# Tuning an antibody Fv against a PqqD family protein

The target was a PqqD family protein from Streptomycetaceae: MLTVAPGVHHAHVGGQTAILNVGTGRWVMLDPAASRIWQAIVLRGGVEGLAEEIAIPSGADTAAVHRAIGAAVNGMVDRGLLTDPGALRVRRPWRRKGGGR

The starting Fv, with VH and VL each numbered sequentially: VH: EVQLVQSGAEVKKPGESLKISCKGSGYNFSRWWVGWVRQMPGKGLEWMGIIYPNNGDTRYSPSFQGQVTISADKSISTAYLQWSSLKASDTAMYYCARKSYYSYTLAFWGQGTLVTVSS VL: DIVMTQSPDSLAVSLGERATINCKSSQSLSTSNPYNQYLAWYQQKPGQPPKLLIYWGHYRASGVPDRFSGSGSGTDFTLTISSLQAEDVAVYYCQQVRNYTATFGQGTKVEIK

The predicted pose of the binder on its target:
């Protein structure tokens, strides 16, 4: 499950998403399509079903929408805006309680 | 273009050490999990384990825990698979692959490294 | 651990005929979205690395011909090759992609009859 990377902040602005990386001091404004993808990750924990939600009502090719979402998410990971689960927290299975951290 | 390029074939004797490599290019290497898959001659695919190069978080399949070491050097975009003491039963093809963002699906594979261990 | 079991171990199919490969998991692979399953299919031709065919249980990867389709949900999955071609001779693997142990099925060898 993808999560917002450490030190990255975001806000919804005028149908788009502004993203600030406090570690680099850089920010970017996501276009409306990229913002929809970002919001699915932040609000729903991922993009499962998003391609179908976009493609079915519009009659678009679902496989093409899957590829477009994949390209956008790959870019967000490569730019350090998103991280894959497990990068934010380390559980030590043999020296600590199994309670979440 | 995403590419994973593995080190060349190895011919070794039992008891020798070995470290094989997998170099990633065309993407931000440290931000993506890299997995290792074994295929013994004439056999199927076996998941070995996975590493996140950014912080070195490493997770092993139970069958391979303690049998191999998975590591990475993010400064040179390279993941490694290592044995301290090879056995004849380690004779196999070894693949590295990059995990997708949505699951443990493997869309990008290295070409494989054949390791032959014989007296 | 999630155990993945394929059937049959091998099959021979005439050119142009349908090939059907089954895969069963010991635990459900369903996501919260009914259209998406934590299951992938791979093709491995002789002397080559595995190649992703199907992801999310039924979507074809880029460049995969329309004759390949994935179906099923929960614990029971099928890969279908609707009209077998000579270049489809390979071993096919299913994989659970839900957790980091990422277990493969044992493989199904497809040959021309």
């Amino acid at each position: 499950m993808l999560t917002v990377a450490p030190g990255v902040h975001h806000a919804h602005v005028g149908g788009q998403t502004a993203i600030l990386n406090v570690g680099t001091g850089r920010w970017v404004m996501l276009d409306p399509a990229a913002s929809r993808i970002w919001q699915a990750i932040v609000l729903r924990g991922g993009v499962e079903g998003l391609a179908e939600e976009i493609a079915i009502p519009s009659g678009a090719d679902t496989a093409a929408v899957h590829r477009a979402i994949g390209a956008a998410v790959n870019g967000m990971v490569d730019r350090g805006l998103l991280t894959d689960p497990g990068a934010l927290r380390v559980r030590r299975p043999w020296r600590r309680k199994g309670g979440g951290r | 273009e995403v590419q994973l390029v593995q080190s060349g074939a190895e011919v070794k004797k039992p008891g020798e050490s070995l470290k094989i490599s997998c170099k990633g290019s065309g993407y931000n290497f440290s931000r993506w999990w890299v997995g290792w898959v074994r295929q013994m001659p004439g056999k199927g695919l076996e998941w070995m384990g996975i590493i996140y190069p950014n912080n070195g978080d490493t997770r092993y399949s139970p069958s391979f825990q303690g049998q191999v070491t998975i590591s990475a050097d993010k400064s040179i975009s390279t993941a490694y698979l290592q044995w301290s003491s090879l056995k004849a039963s380690d004779t196999a093809m070894y693949y590295c692959a990059r995990k997708s963002y949505y699951s443990y699906t493997l869309a990008f594979w290295g070409q494989g490294t054949l390791v032959t261990v014989s007296s | 651990d999630i155990v993945m079991t394929q059937s049959p171990d091998s099959l021979a199919v005439s050119l142009g005929e349908r090939a059907t490969i089954n895969c069963k998991s010991s635990q459900s692979l369903s996501t919260s979205n009914p259209y998406n399953q934590y299951l992938a299919w791979y093709q491995q031709k002789p002397g080559q690395p595995p190649k992703l065919l199907i992801y999310w249980g039924h979507y074809r990867a880029s460049g995969v011909p329309d004759r390949f389709s994935g179906s099923g949900s929960g614990t029971d999955f099928t890969l279908t090759i609707s009209s077998l071609q000579a270049e489809d001779v390979a071993v096919y693997y299913c994989q659970q992609v839900r957790n980091y142990t990422a277990t493969f099925g044992q493989g199904t060898k497809v040959e021309i009859k």

Every structure and outcome here was computed rather than measured, with each effect judged by comparing how a structure prediction model rated the interfaces.

## CDR-L1 and the VH loops

The first variant, VL N33→H, was predicted to improve binding. In CDR-L1, the asparagine had rested against target E48, whereas the histidine lay against target G49 and E52. A flat ring may suit this spot because glycine leaves the target's backbone exposed. This variant became the incumbent, the design to build on and to beat.

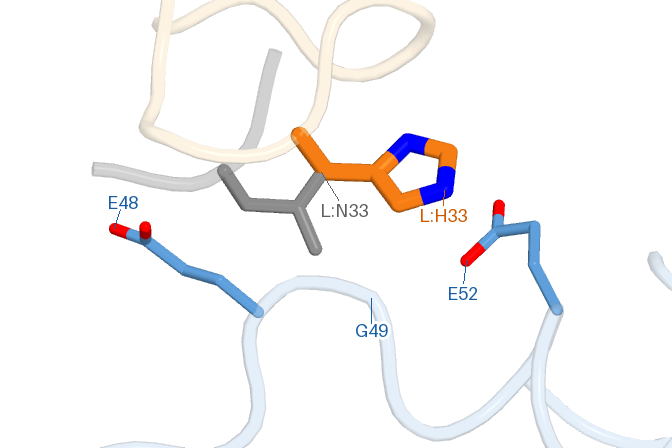
VL N33→H, with the old side chain in gray, the new one in orange and target E48, G49 and E52 in blue. Only one of the repeated predictions is pictured each time, with dashes for its possible hydrogen bonds; a bond that most other predictions lack is treated as absent in the text.

VH Y27→H/Y52→T/Y102→K was computed to be strongly unfavorable. In the incumbent, VH Y27 had grazed target D78, VH Y52 had hydrogen-bonded to target T83, and VH Y102 had sat against target V47, H66, I69 and G70, with a hydrogen bond to that histidine. The variant could not be placed reliably. A lysine on that largely nonpolar patch was a plausible liability, but the three effects could not be separated.

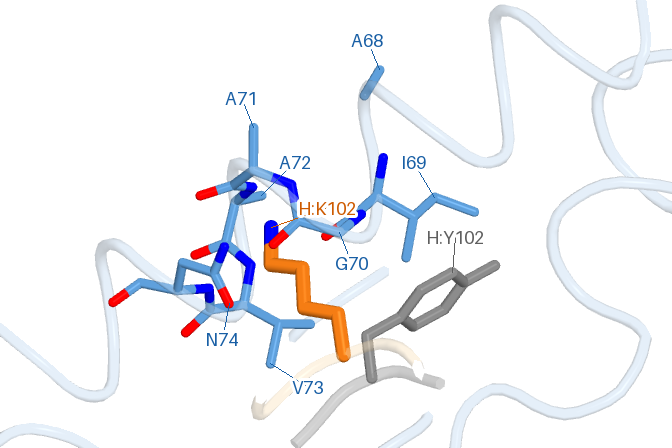
VH Y102→K, laid onto the earlier design's pose, beside target residues A68 through N74.

VH N28→R, in CDR-H1, was predicted to be neutral and was not kept. Both residues touched target D78 and hydrogen-bonded to it through their own backbone, an interaction that needs no particular side chain.

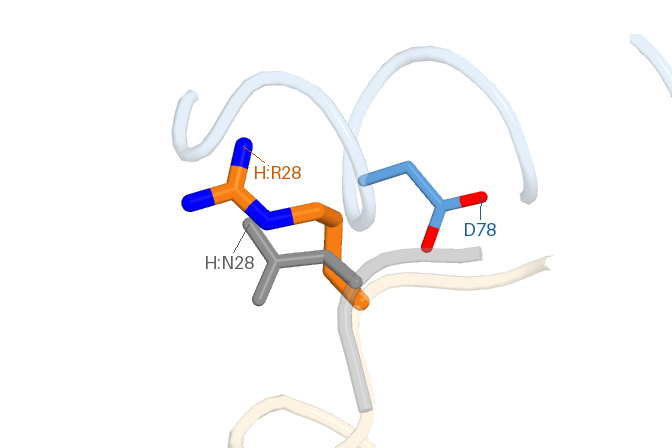
VH N28→R next to target D78.

With VH T58→L, in CDR-H2, the Fv was about as likely to bind as before, by the model. Neither residue held a steady contact with the target. Elsewhere, VH W33 and Y104 picked up target P85 and A87, respectively, while VH R31 left target G80. The incumbent stayed.

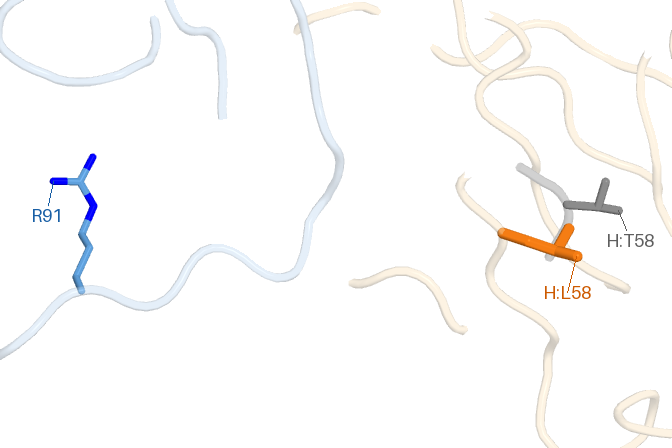
VH T58→L, shown with target R91.

## CDR-H2 and the VL side of the interface

The combination VH N55→I/VL Y59→F/VL Y100→E was predicted to impair binding. In CDR-L2, VL Y59 had hydrogen-bonded to target E52 and H66. Phenylalanine stayed on that surface but had no hydroxyl to make the bonds. The new VH I55 and VL E100 only brushed target R89 and L88, respectively, from positions that had lacked stable contacts. The missing hydroxyl was a reasonable suspect, though it was never tested alone.

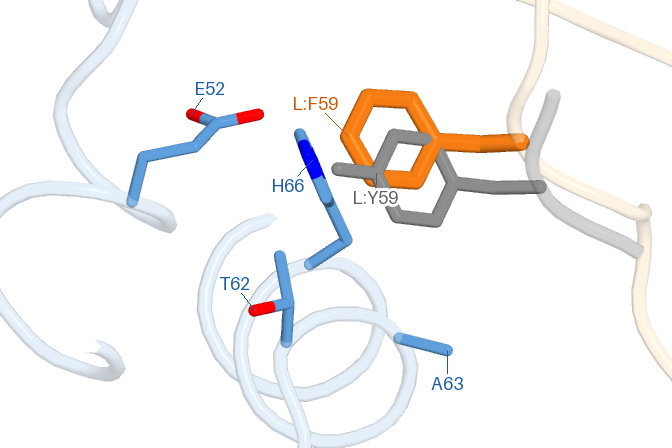
VL Y59→F among target E52, T62, A63 and H66.

VH G56→S was predicted to be tolerated, with no gain to carry forward. This CDR-H2 position made no lasting contact with the target as either glycine or serine.

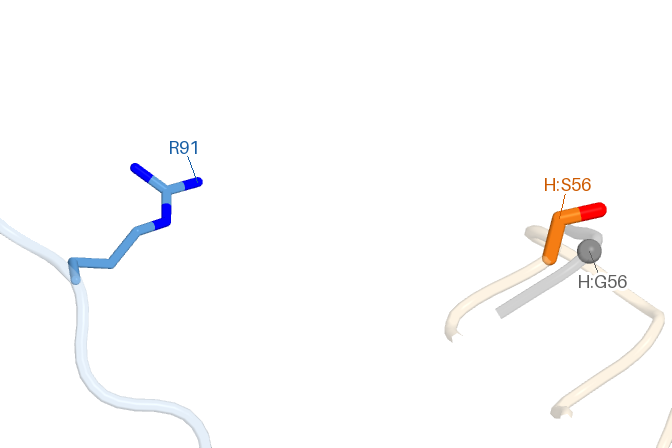
VH G56→S, shown with target R91.

VL Y100→K, in CDR-L3, was predicted to be severely damaging. The tyrosine had no consistent partner on the target, and the model found no trustworthy arrangement for the lysine variant, so the contacts did not explain the result.

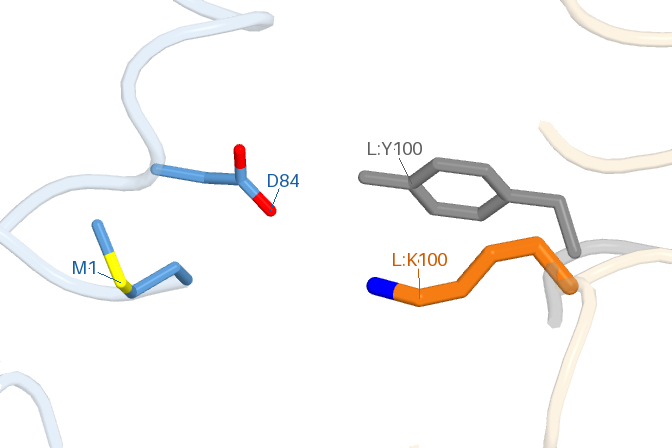
VL Y100→K, laid onto the earlier design's pose, with target M1 and D84.

The framework replacement VL Y55→V was computed to be unfavorable. Tyrosine had leaned on target H66, and valine, probably too short to reach, lost that contact. A new contact between VH R31 and target D78 did not make up the difference.

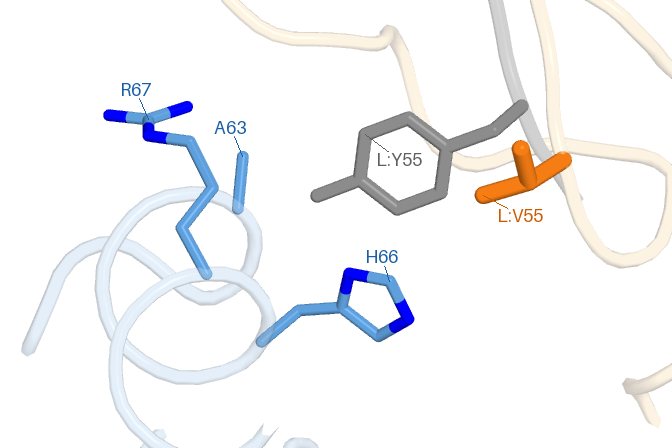
VL Y55→V near target A63, H66 and R67.

## Along the target's H66 to D78 stretch

VH W32→Q/VL N36→T/VL Y100→F made the Fv less likely to bind, by the model. In CDR-H1, VH W32 had covered target N74, V77 and D78 and hydrogen-bonded to the last of these, while glutamine kept only the bond. VL T36 lost the asparagine's hydrogen bond to target E52, and VL F100 scarcely reached target D84. The bonds from the VH N28 backbone to target D78 and from VH Y52 to target T83 also disappeared. No single replacement could take the blame.

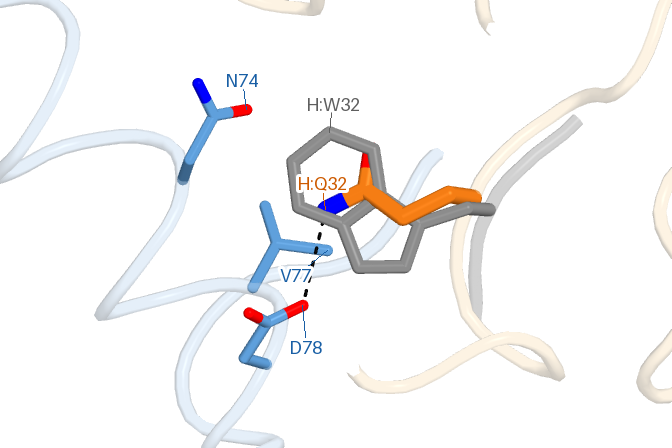
VH W32→Q facing target N74, V77 and D78.

VH Y102→R, in CDR-H3, was predicted to be deleterious. Of the tyrosine's contacts with target V47, H66, I69 and G70, arginine retained only the glycine. Together with the earlier lysine variant, this suggested that the patch was a poor home for a long, positively charged side chain.

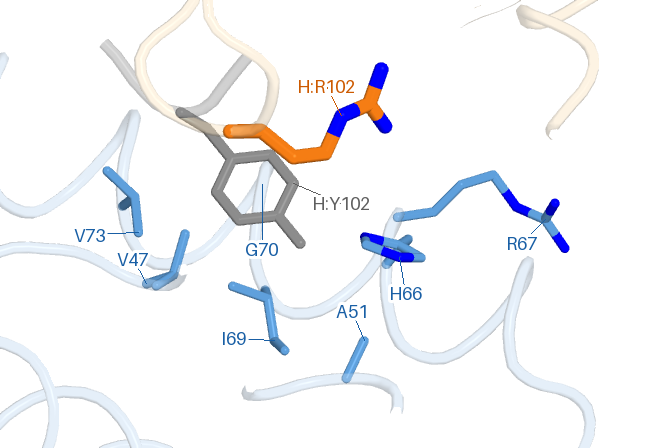
VH Y102→R, with target residues including V47, H66, I69 and G70.

Next, VH W32→R/VL T31→N/VL N36→S was computed to be highly unfavorable. The arginine formed a salt bridge with target D78 and hydrogen bonds with target N74, but gave up the tryptophan's contact with target V77. In CDR-L1, VL N31 only skimmed target E48, where threonine had been seated, and VL S36 lost the bond to target E52. VH N28 also lost its backbone bond to target D78, although VL Y100 gained a bond to target D84.

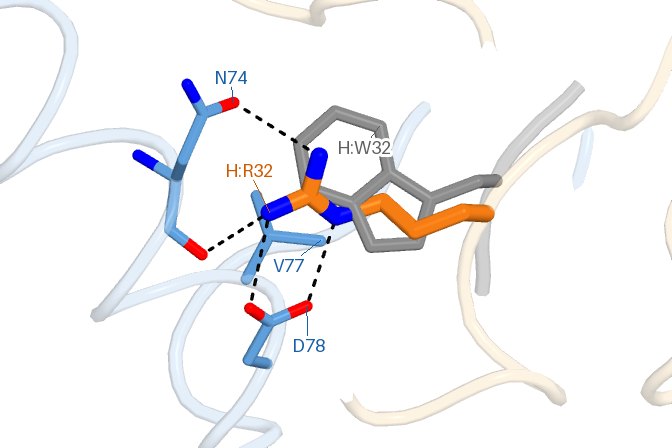
VH W32→R in the combined variant, with target N74, V77 and D78.

On its own, VH W32→R was predicted to impair binding, though less severely. The same polar contacts formed, and again the contact with target V77 and the VH N28 backbone bond were lost. A salt bridge apparently could not stand in for a broad aromatic surface. The comparison also implied that one or both CDR-L1 replacements had added to the previous variant's damage. The incumbent still carried only VL N33→H.

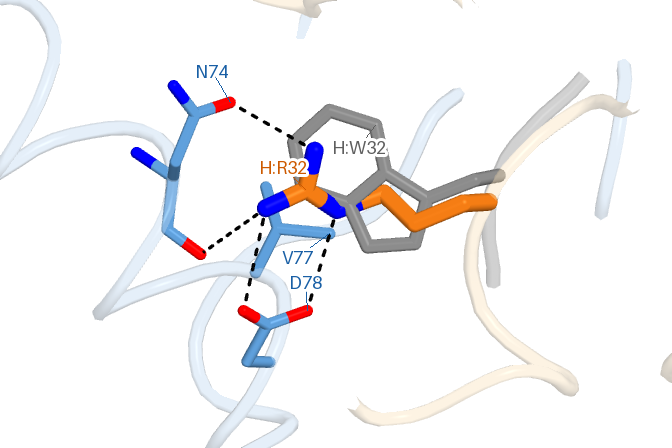
VH W32→R alone, with target N74, V77 and D78.

## CDR-H3 and its VL neighbors

VH S100→D/VH Y102→F/VL H33→Y was predicted to be beneficial. Where serine had made no steady contact, VH D100 hydrogen-bonded to target N74, whose amide is a natural partner for a carboxylate. The backbone of VH Y101 bonded to the same residue. VH F102 kept the tyrosine's packing without its bond to target H66, and VL Y33 lay against target E48 and G49 instead of G49 and E52.

Elsewhere, VH N28 and R31 added contacts with target D78, while VH W32 slipped off target V77 and VL T31 and N36 let go of target E48 and E52. All three replacements entered the new incumbent, with their individual contributions unresolved.

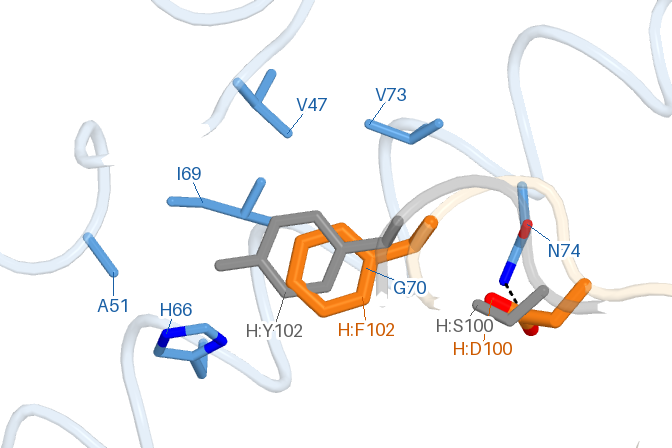
VH Y102→F and VH S100→D, with target residues including V47, H66, I69, G70 and N74.

VH F102→G was predicted to be advantageous and became the incumbent. The ring had pressed against target V47, H66, I69 and G70, whereas glycine made only glancing contact with target V47, G70, V73 and N74. The gains appeared at other positions: VH W32 recovered target V77, VH W33 bonded to the backbone of target D84, and VH K99 formed a salt bridge with that aspartate. VL Y33 lost its contact with target E48, and VL Y55 a hydrogen bond to target H66. Removing the ring may have let the VH loops settle more closely onto the target.

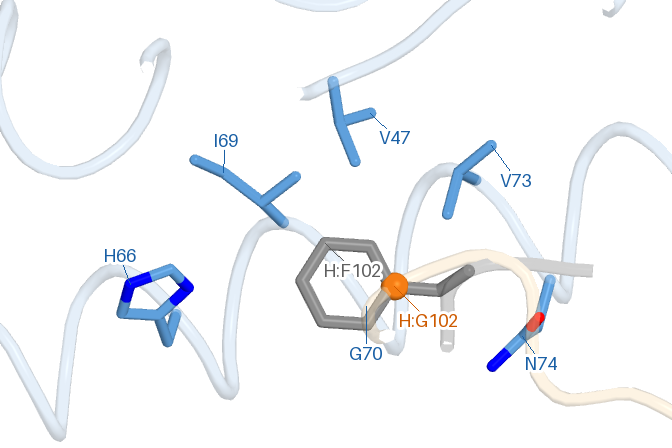
VH F102→G beside target V47, H66, I69, G70, V73 and N74.

On this incumbent, VL Y100→K was predicted to be neutral and was not adopted. The tyrosine now touched target A87, and lysine kept that contact while adding a salt bridge to target D84. The bridge may have offered little because VH K99 already paired with that aspartate. The same replacement had been computed to be very unfavorable earlier, so its effect depended on the surrounding design.

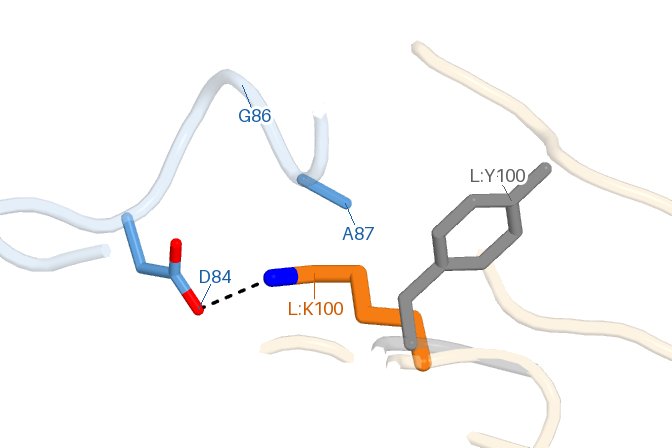
VL Y100→K near target D84, G86 and A87.

VL Y55→N left the Fv far less likely to bind, by the model. Asparagine lost the tyrosine's contact with target H66, and the Fv shifted on the target. Some new contacts formed, including a bond from the VH G102 backbone to target D84, but VH N28 and W32 lost interactions with target D78, and VH D100 lost its bond to target N74. As with valine, the result suggested that this framework position needed the reach of a ring.

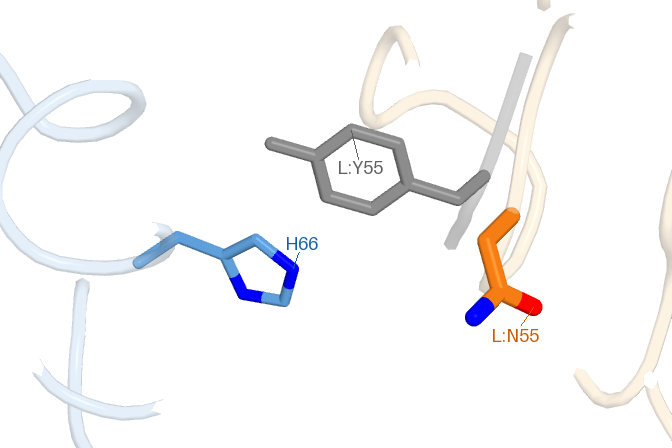
VL Y55→N next to target H66.

## The interface as a whole

The best design overall carried VH S100→D/VH Y102→G/VL N33→Y. It had a confidently modelled interface and was far more likely to bind than the starting Fv, by the model.

Its sequence was: VH: EVQLVQSGAEVKKPGESLKISCKGSGYNFSRWWVGWVRQMPGKGLEWMGIIYPNNGDTRYSPSFQGQVTISADKSISTAYLQWSSLKASDTAMYYCARKDYGSYTLAFWGQGTLVTVSS VL: DIVMTQSPDSLAVSLGERATINCKSSQSLSTSYPYNQYLAWYQQKPGQPPKLLIYWGHYRASGVPDRFSGSGSGTDFTLTISSLQAEDVAVYYCQQVRNYTATFGQGTKVEIK

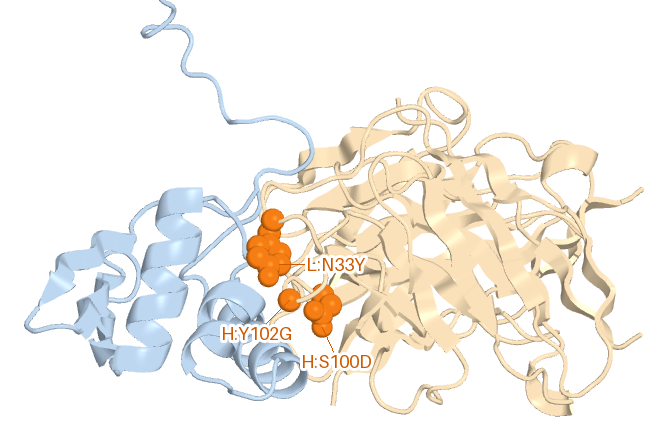
The final complex, with the target in pale blue, the binder in pale orange and side chains that differ from the start as orange spheres.

On the VH side, the predictions favored a broad aromatic residue at VH 32, spanning target N74, V77 and D78, supported by a backbone bond from VH 28. The best design met target N74 with an aspartate at VH 100, and held the target's T83 to G86 loop with VH W33, Y52, K99 and Y101. At VH 102, glycine was preferred to phenylalanine despite making less contact.

On the VL side, they favored tyrosine at VL 55 against target H66 and a ring at VL 33 over target G49. Keeping VL T31 against target E48, and hydrogen-bond donors at VL 36 and 59 for target E52, also looked useful, though that evidence came from combined replacements.

The predictions argued against long cationic side chains at VH 102, smaller nonaromatic ones at VL 55, and trading VH W32 for a polar residue. Although this face of the target was rich in acidic residues, no variant that introduced a lysine or arginine was predicted to improve binding, even when a salt bridge formed.